Student: Which surface of the target does this nanobody cover?

Tutor: The target is a GIY-YIG nuclease family protein from an unclassified Methyloligella. The nanobody covers a largely hydrophobic patch where helices and a loop lie beside strands, with acidic residues at the rim. We have no binding measurements: every structure and effect here is a computed prediction.

Student: Here is the target: MSGGWVYVLTNKPNGILYTGVTADLSRRVWQHRSGLSAYFTKRYSLNRLVWCEFHESIEAAIQKERNMKHWPRTWKVRLVLAMNPDWDDLYETINQ

And here is the starting nanobody: EVQLVESGGGLVQAGGSLRLSCVASGITISNSLHAWYRQPPGNERDWVATINNGIKVYADSVKGRFTVSRDNAKNTLYLQMNSLEPEDTATYYCWDFNNNIWGQGTLVTVSS

Here is the predicted structure of the unmutated complex.
């Protein structure tokens, strides 16, 4: 069984939040940053990775992503602030 | 009964180094989000660094000088502080996200 990542993108600190799920976080964020992403994230330039969480099961990651898409914005902001209070782009961090 | 206990603080000259420790009990530190915060005298608590599942994130003011790490066998979180500056003077706290628990703090004083 392969694992998966749940992640949150934004356009600026405390900006528009997008929740996604992927088996390959580095490639997926690279696609967003390169403009090769879904219409919504491309239109609003949601290129900054501000939160991520690894799950050993892709099925668990998918369920977490579904749950988070229904969360109030304040709950998502709380997760981001816990990990990354300065809203830094974590892209370089996850690529080592 | 979850507890976090910081240690390793003290008086150090500017340019020096200290390693802070945060020993956890009642939880396993390896799979959860933990952070270091600091409170300078007379100021609010400021974020310093976070470790979450191998991902380490730092405040701009400490990047390149501080390193967060953990030793799962000792259930201990560390903050290695190098090239210390007087502006680093503060009480340093470790924080556990899941239980929202703080340690008692350890005072670091950096003299010029």
């Amino acid at each position: 069984m392969s694992g998966g990542w749940v992640y949150v993108l934004t356009n600026k600190p405390n900006g528009i939040l997008y929740t996604g799920v992927t088996a390959d976080l580095s490639r997926r964020v690279w696609q967003h940053r390169s403009g090769l992403s879904a219409y919504f994230t491309k239109r609003y330039s949601l290129n900054r990775l501000v939160w991520c969480e690894f799950h050993e099961s892709i099925e668990a990651a998918i369920q977490k992503e579904r749950n988070m898409k229904h969360w109030p914005r304040t709950w998502k902001v709380r997760l981001v602030l816990a990990m990354n209070p300065d809203w830094d782009d974590l892209y370089e961090t996850i690529n080592q | 009964e979850v507890q976090l206990v910081e240690s390793g603080g003290g008086l150090v000259q500017a340019g020096g180094s200290l390693r802070l420790s945060c020993v956890a009990s009642g939880i396993t530190i390896s799979n959860s989000l933990h952070a270091w915060y600091r409170q300078p005298p007379g100021n609010e608590r400021d974020w310093v660094a976070t470790i979450n599942n191998g991902i380490k994130v730092y405040a701009d003011s400490v990047k390149g000088r501080f390193t967060v790490s953990r030793d799962n066998a000792k259930n201990t979180l560390y903050l290695q502080m190098n090239s210390l500056e007087p502006e680093d003077t503060a009480t340093y706290y470790c924080w556990d996200f899941n239980n929202n628990i703080w340690g008692q703090g350890t005072l670091v004083t950096v003299s010029s």

Numbering runs sequentially along each chain, without an antibody scheme. Each mutation is in the binder, and each mutant is compared with the parent, the best design so far. How would L33F change the interaction with the target?

Tutor: It is predicted to weaken it greatly. L33, in CDR1, rests against A82 and M83 on a target helix. With phenylalanine there, the binder finds no reliable placement, perhaps because the ring is too bulky for a space that leucine fits.

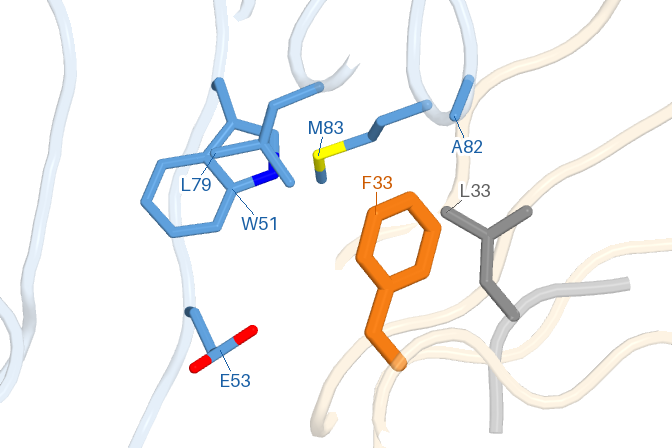
L33F near target L79, A82 and M83, with the old side chain in gray, the new one in orange and target residues in blue. Dashes in these pictures mark polar contacts in a single prediction; only those that persist from model to model count as bonds in the text.

Student: What would you expect N52I to do to the strength of binding, if anything?

Tutor: Probably weaken it a great deal. N52, in CDR2, lies against target M83. Isoleucine might seem a natural partner for methionine, yet the mutant has no convincing binding mode. The small polar amide may matter to the loop or its fit.

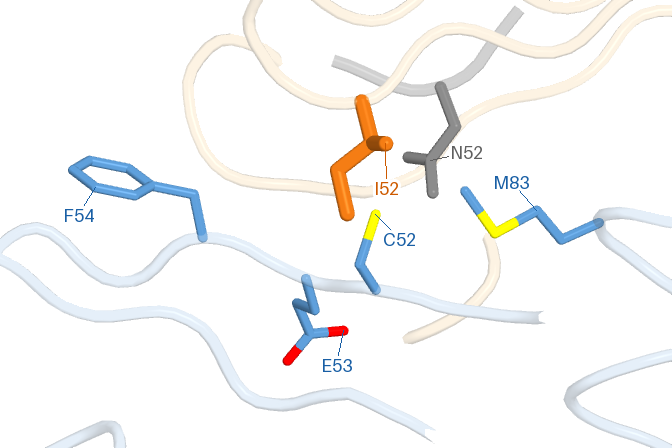
N52I beside target C52, E53, F54 and M83.

Student: Does N52L impair binding?

Tutor: Yes, predicted binding is badly impaired, and the complex is again uncertain. Leucine is closer to asparagine in shape but cannot make side-chain hydrogen bonds. Both substitutions suggest that position 52 needs polarity, even next to target M83.

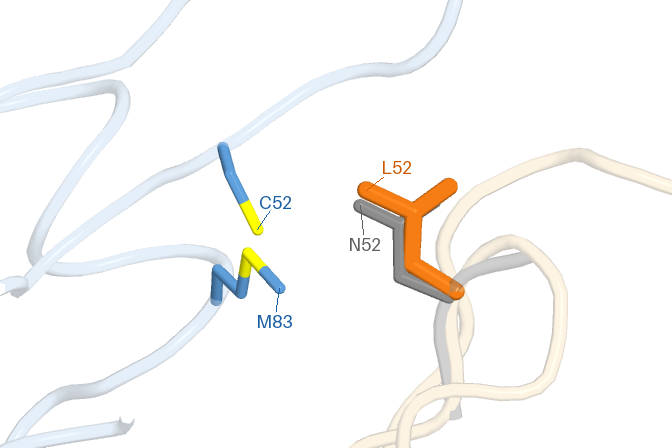
N52L with target C52 and M83.

Student: How would binding shift if the binder took on Y58L?

Tutor: It would likely weaken sharply. Y58, in CDR2, only grazes target D88, so its contacts don't explain why the mutant has no dependable pose. The ring may support the nanobody's own structure.

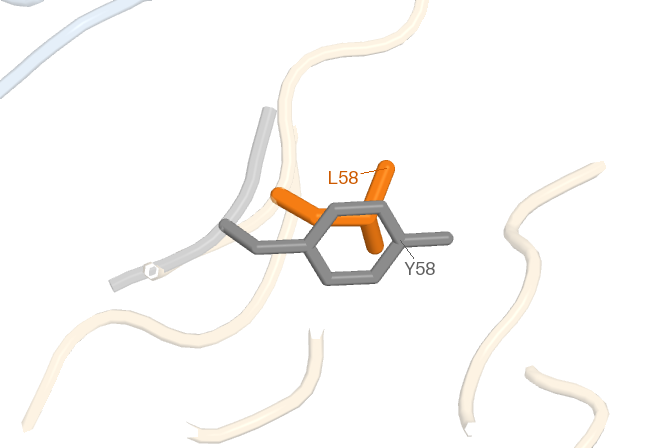
Y58L, with no target residue close enough to be drawn.

Student: Does I55S weaken or strengthen binding?

Tutor: It weakens predicted binding severely. I55, in CDR2, sits against target W5 and M83, bridging a strand and a helix. Serine is small and polar and presumably cannot fill that hydrophobic space. No clear docking arrangement remains.

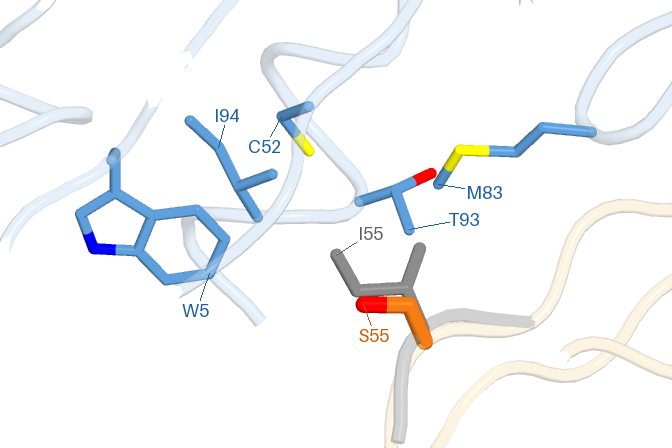
I55S among target W5, C52, M83, T93 and I94.

Student: Would you class F97I as affinity-enhancing, affinity-reducing or neutral?

Tutor: Strongly affinity-reducing, by prediction. F97, in CDR3, covers L79 and A82 on the target helix. Isoleucine is also hydrophobic, but the mutant fails to settle on the target, suggesting that the ring's reach or flat face matters.

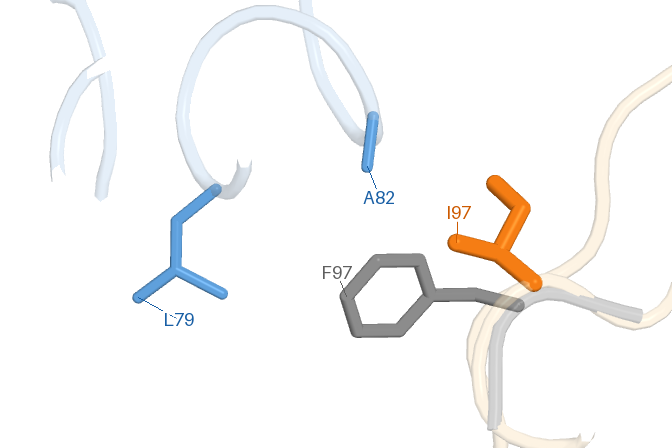
F97I next to target L79 and A82.

Student: How would I55V+N98Y change the interaction?

Tutor: It likely wouldn't change it much. V55 keeps isoleucine's contacts with target W5 and M83 and adds C52. In CDR3, where N98 has no lasting contact, Y98 hydrogen-bonds to target E53. Binder N52 also gains a hydrogen bond to the backbone of target C52.

These extra contacts bring no clear net gain, and the two mutations' effects can't be separated here. Valine seems tolerable in this pairing, but the starting design remains the parent.

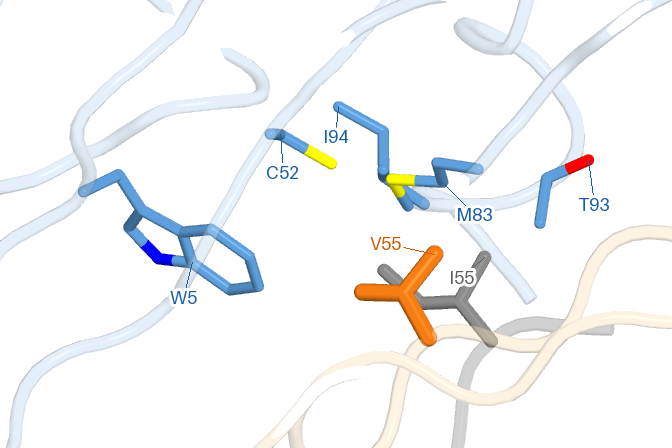
The I55V mutation among target W5, C52, M83, T93 and I94.

Student: What would you expect from I55Y?

Tutor: Probably much weaker binding. Isoleucine's fit against target W5 and M83 gives way to an uncertain complex. Tyrosine brings a large ring and a hydroxyl to a space that seems to suit a compact aliphatic group.

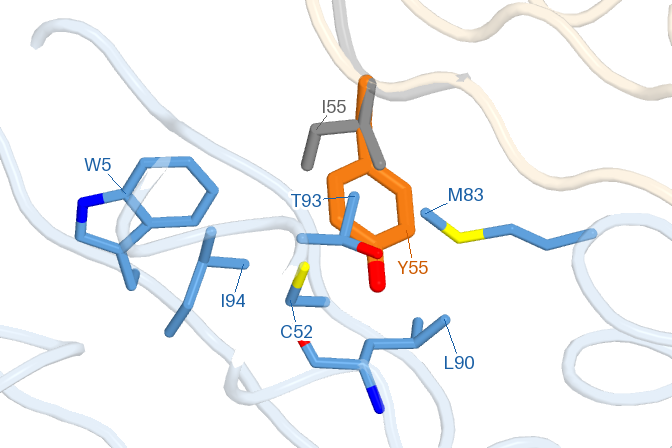
I55Y surrounded by target W5, C52, M83, L90, T93 and I94.

Student: Does L33W impair binding?

Tutor: Yes, the predicted loss is large, with no credible pose. Tryptophan is bigger still than phenylalanine, and both results point to limited room where leucine meets target A82 and M83.

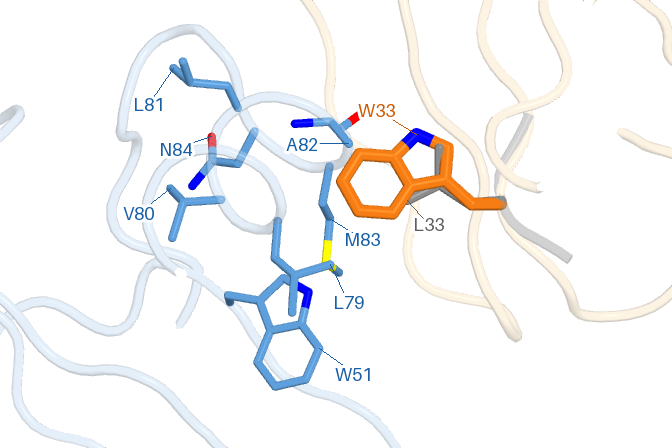
L33W near target W51, L79, A82 and M83.

Student: How would binding shift with I55N?

Tutor: It would likely fall steeply, and the binder's position becomes doubtful. Asparagine is near isoleucine in size, but its amide is probably costly to bury against target W5 and M83. Size alone doesn't appear to be enough here.

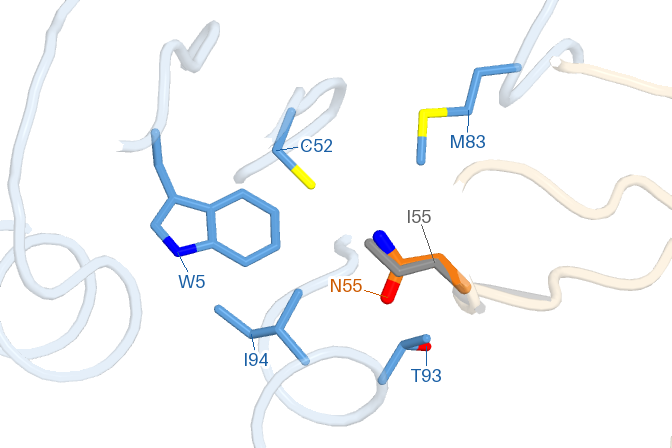
I55N with target W5, C52, M83, T93 and I94.

Student: Does N53T+G54I weaken or strengthen binding?

Tutor: It strengthens it in the prediction. Both positions are in CDR2. Binder N53 only brushes target F54, whereas T53 hydrogen-bonds to that residue's backbone. Binder G54 has no persistent contact, whereas I54 lies against target W5 and F54. Nearby, binder N52 gains a hydrogen bond to the backbone of target C52, and binder I55 now touches C52 too.

CDR2 seems to sit more fully along the target's strands, pairing polar groups with backbone and covering aromatic surface. Neither mutation can be credited alone, and both go into the new parent.

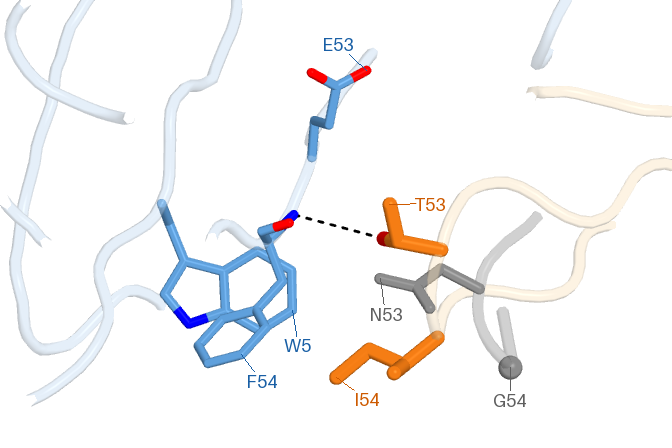
N53T+G54I against target W5, E53 and F54.

Student: How would you classify K56I?

Tutor: As affinity-enhancing, according to the prediction, so it joins the parent. Lysine and isoleucine at this CDR2 position both make only glancing contact with target T93, so the contacts don't account for the gain. A beta-branched residue might steady the local backbone, but that is a guess.

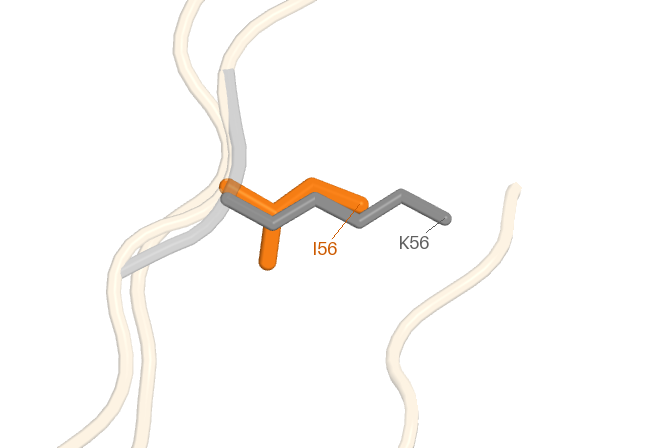
K56I, with no target residue near enough to appear.

Student: How would T50L change the interaction?

Tutor: It is expected to weaken it drastically. In the present parent, T50 of CDR2 hydrogen-bonds to the backbone of target A82 and rests on M83. Leucine has no hydroxyl and takes more room. Either difference could explain why no trustworthy pose emerges.

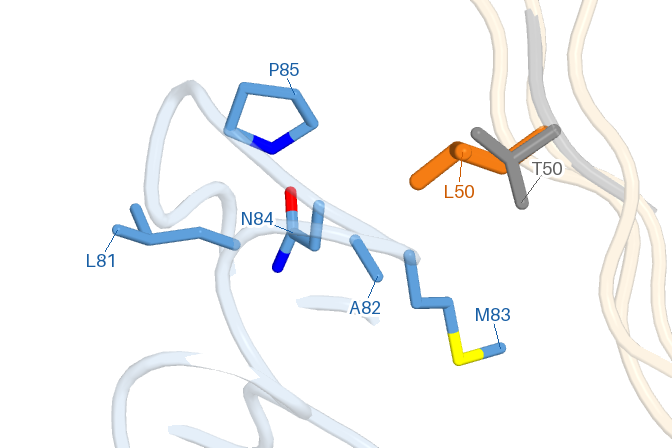
T50L beside target A82, M83, N84 and P85.

Student: What would you expect N98Y to do by itself?

Tutor: Probably strengthen binding, and it is carried forward. N98 makes no consistent contact, while Y98 reaches lightly toward target E53, K64 and L79. The longer side chain may cover a little of the rim, though such faint contacts explain the gain only in part.

The hydrogen bond to target E53 seen in I55V+N98Y doesn't appear here. That mutant has a different CDR2, so we can't tell whether valine masks a benefit or the benefit depends on the newer parent.

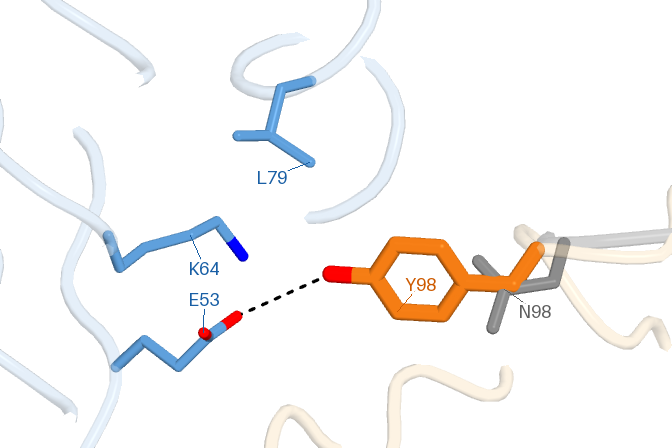
N98Y near target E53, K64 and L79.

Student: Does I54M+I55F impair binding?

Tutor: Yes, heavily, as modelled. In the parent, I54 covers target W5 and F54, while I55 nestles among target W5, C52, M83 and I94. The mutant has no well-defined placement. Crowding at 55 would agree with I55Y, but the flexible methionine at 54 may also contribute.

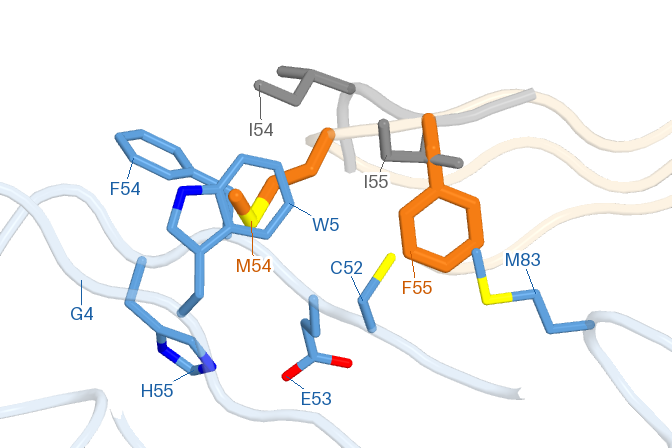
I54M+I55F with target W5, C52, F54 and M83.

Student: How would binding shift if the binder took on I56P?

Tutor: It would likely become far weaker, with no secure pose. I56 scarcely meets target T93, so lost contact is an unlikely cause. Proline restricts the backbone and removes its amide hydrogen, which could displace the neighbouring I55 and V57 from the target.

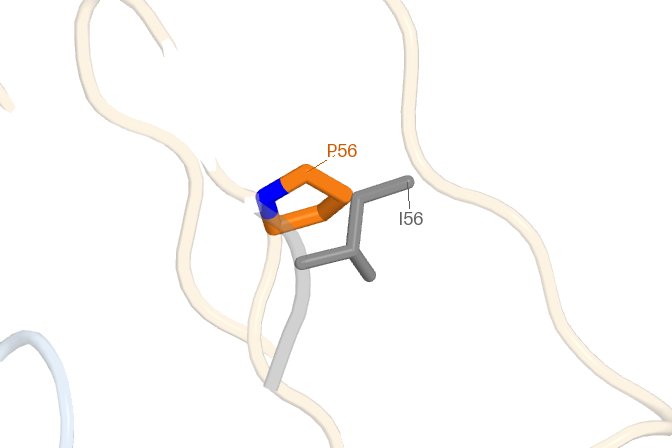
I56P, with no target residue within drawing range.

Student: Does A59R+F97L weaken or strengthen binding?

Tutor: It weakens computed binding markedly. A59, in CDR2, just skims target D86, and F97 now lies across target R78, L79 and A82. Arginine might look suited to the acidic loop, but there is no reliable complex in which to see a salt bridge. Losing the ring at 97 is a plausible cause, given F97I, though A59R may share the blame.

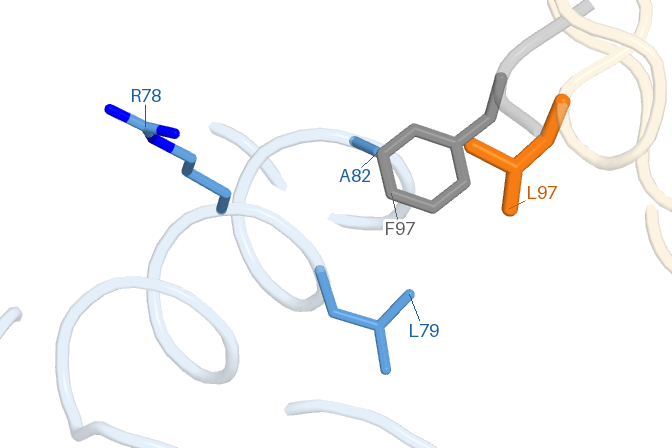
The F97L mutation beside target R78, L79 and A82.

Student: Is N100D affinity-enhancing, affinity-reducing or neutral?

Tutor: About neutral in the prediction. Neither residue at this CDR3 position stays in contact with the target. Elsewhere, binder T53 gains packing against target E53 and F54, while binder L33 loses its contact with target M83. With no clear net benefit, the parent keeps N100.

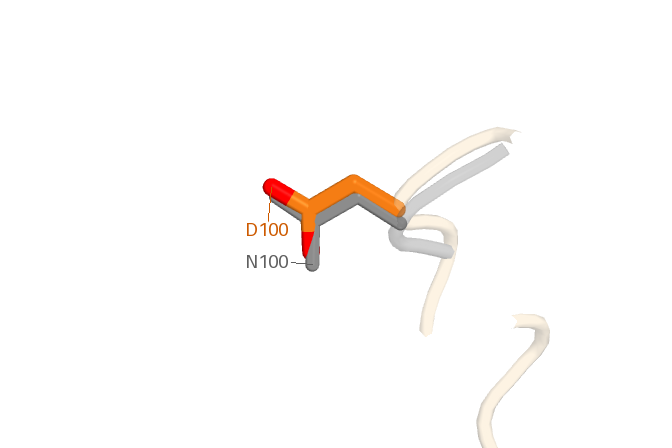
N100D, with no target residue close enough to show.

Student: Which design comes out best overall?

Tutor: The one carrying N53T+G54I+K56I+N98Y. Its interface is modelled with confidence, and it is predicted to bind far better than the starting design.

Its sequence is: EVQLVESGGGLVQAGGSLRLSCVASGITISNSLHAWYRQPPGNERDWVATINTIIIVYADSVKGRFTVSRDNAKNTLYLQMNSLEPEDTATYYCWDFYNNIWGQGTLVTVSS

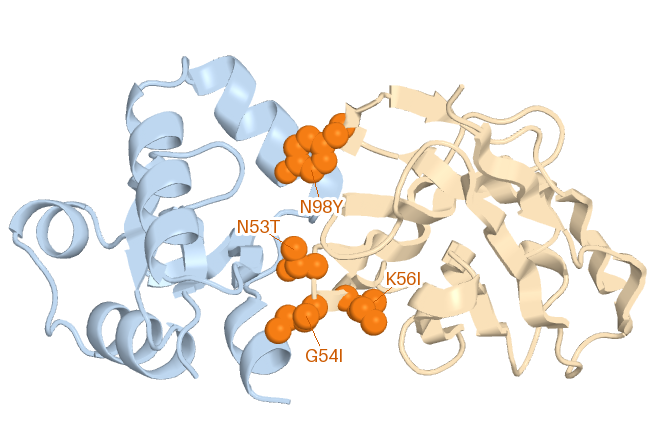
The final complex, with the target in pale blue, the binder in pale orange and side chains that differ from the start as orange spheres.

Student: So what does this target want from a binder?

Tutor: The predictions favor a close fit around target A82 and M83. On the binder, that means leucine at 33, an aromatic ring at 97, and small polar residues at 50 and 52, where threonine and asparagine hydrogen-bond to the target's backbone. Position 55 favors a compact, branched hydrophobe among target W5, C52, M83 and I94. Along the strands, T53 and I54 together add a backbone hydrogen bond and cover target W5 and F54. Isoleucine at 56 and tyrosine at 58 and 98 are favored too, for less obvious reasons.

Binder W47 against target P85 and D86, V57 against M83 and L90, and W95 against A82 complete the packing. Binder K63 forms a salt bridge with target D88, which also lies near the like-charged binder D60. None of these positions is varied, so their preferences remain open.

The predictions argue against large rings at 33, aliphatic replacements at 50, 52 or 97, polar or aromatic residues at 55, proline at 56 and leucine at 58. They favor preserving the snug centre and building outward at its edges.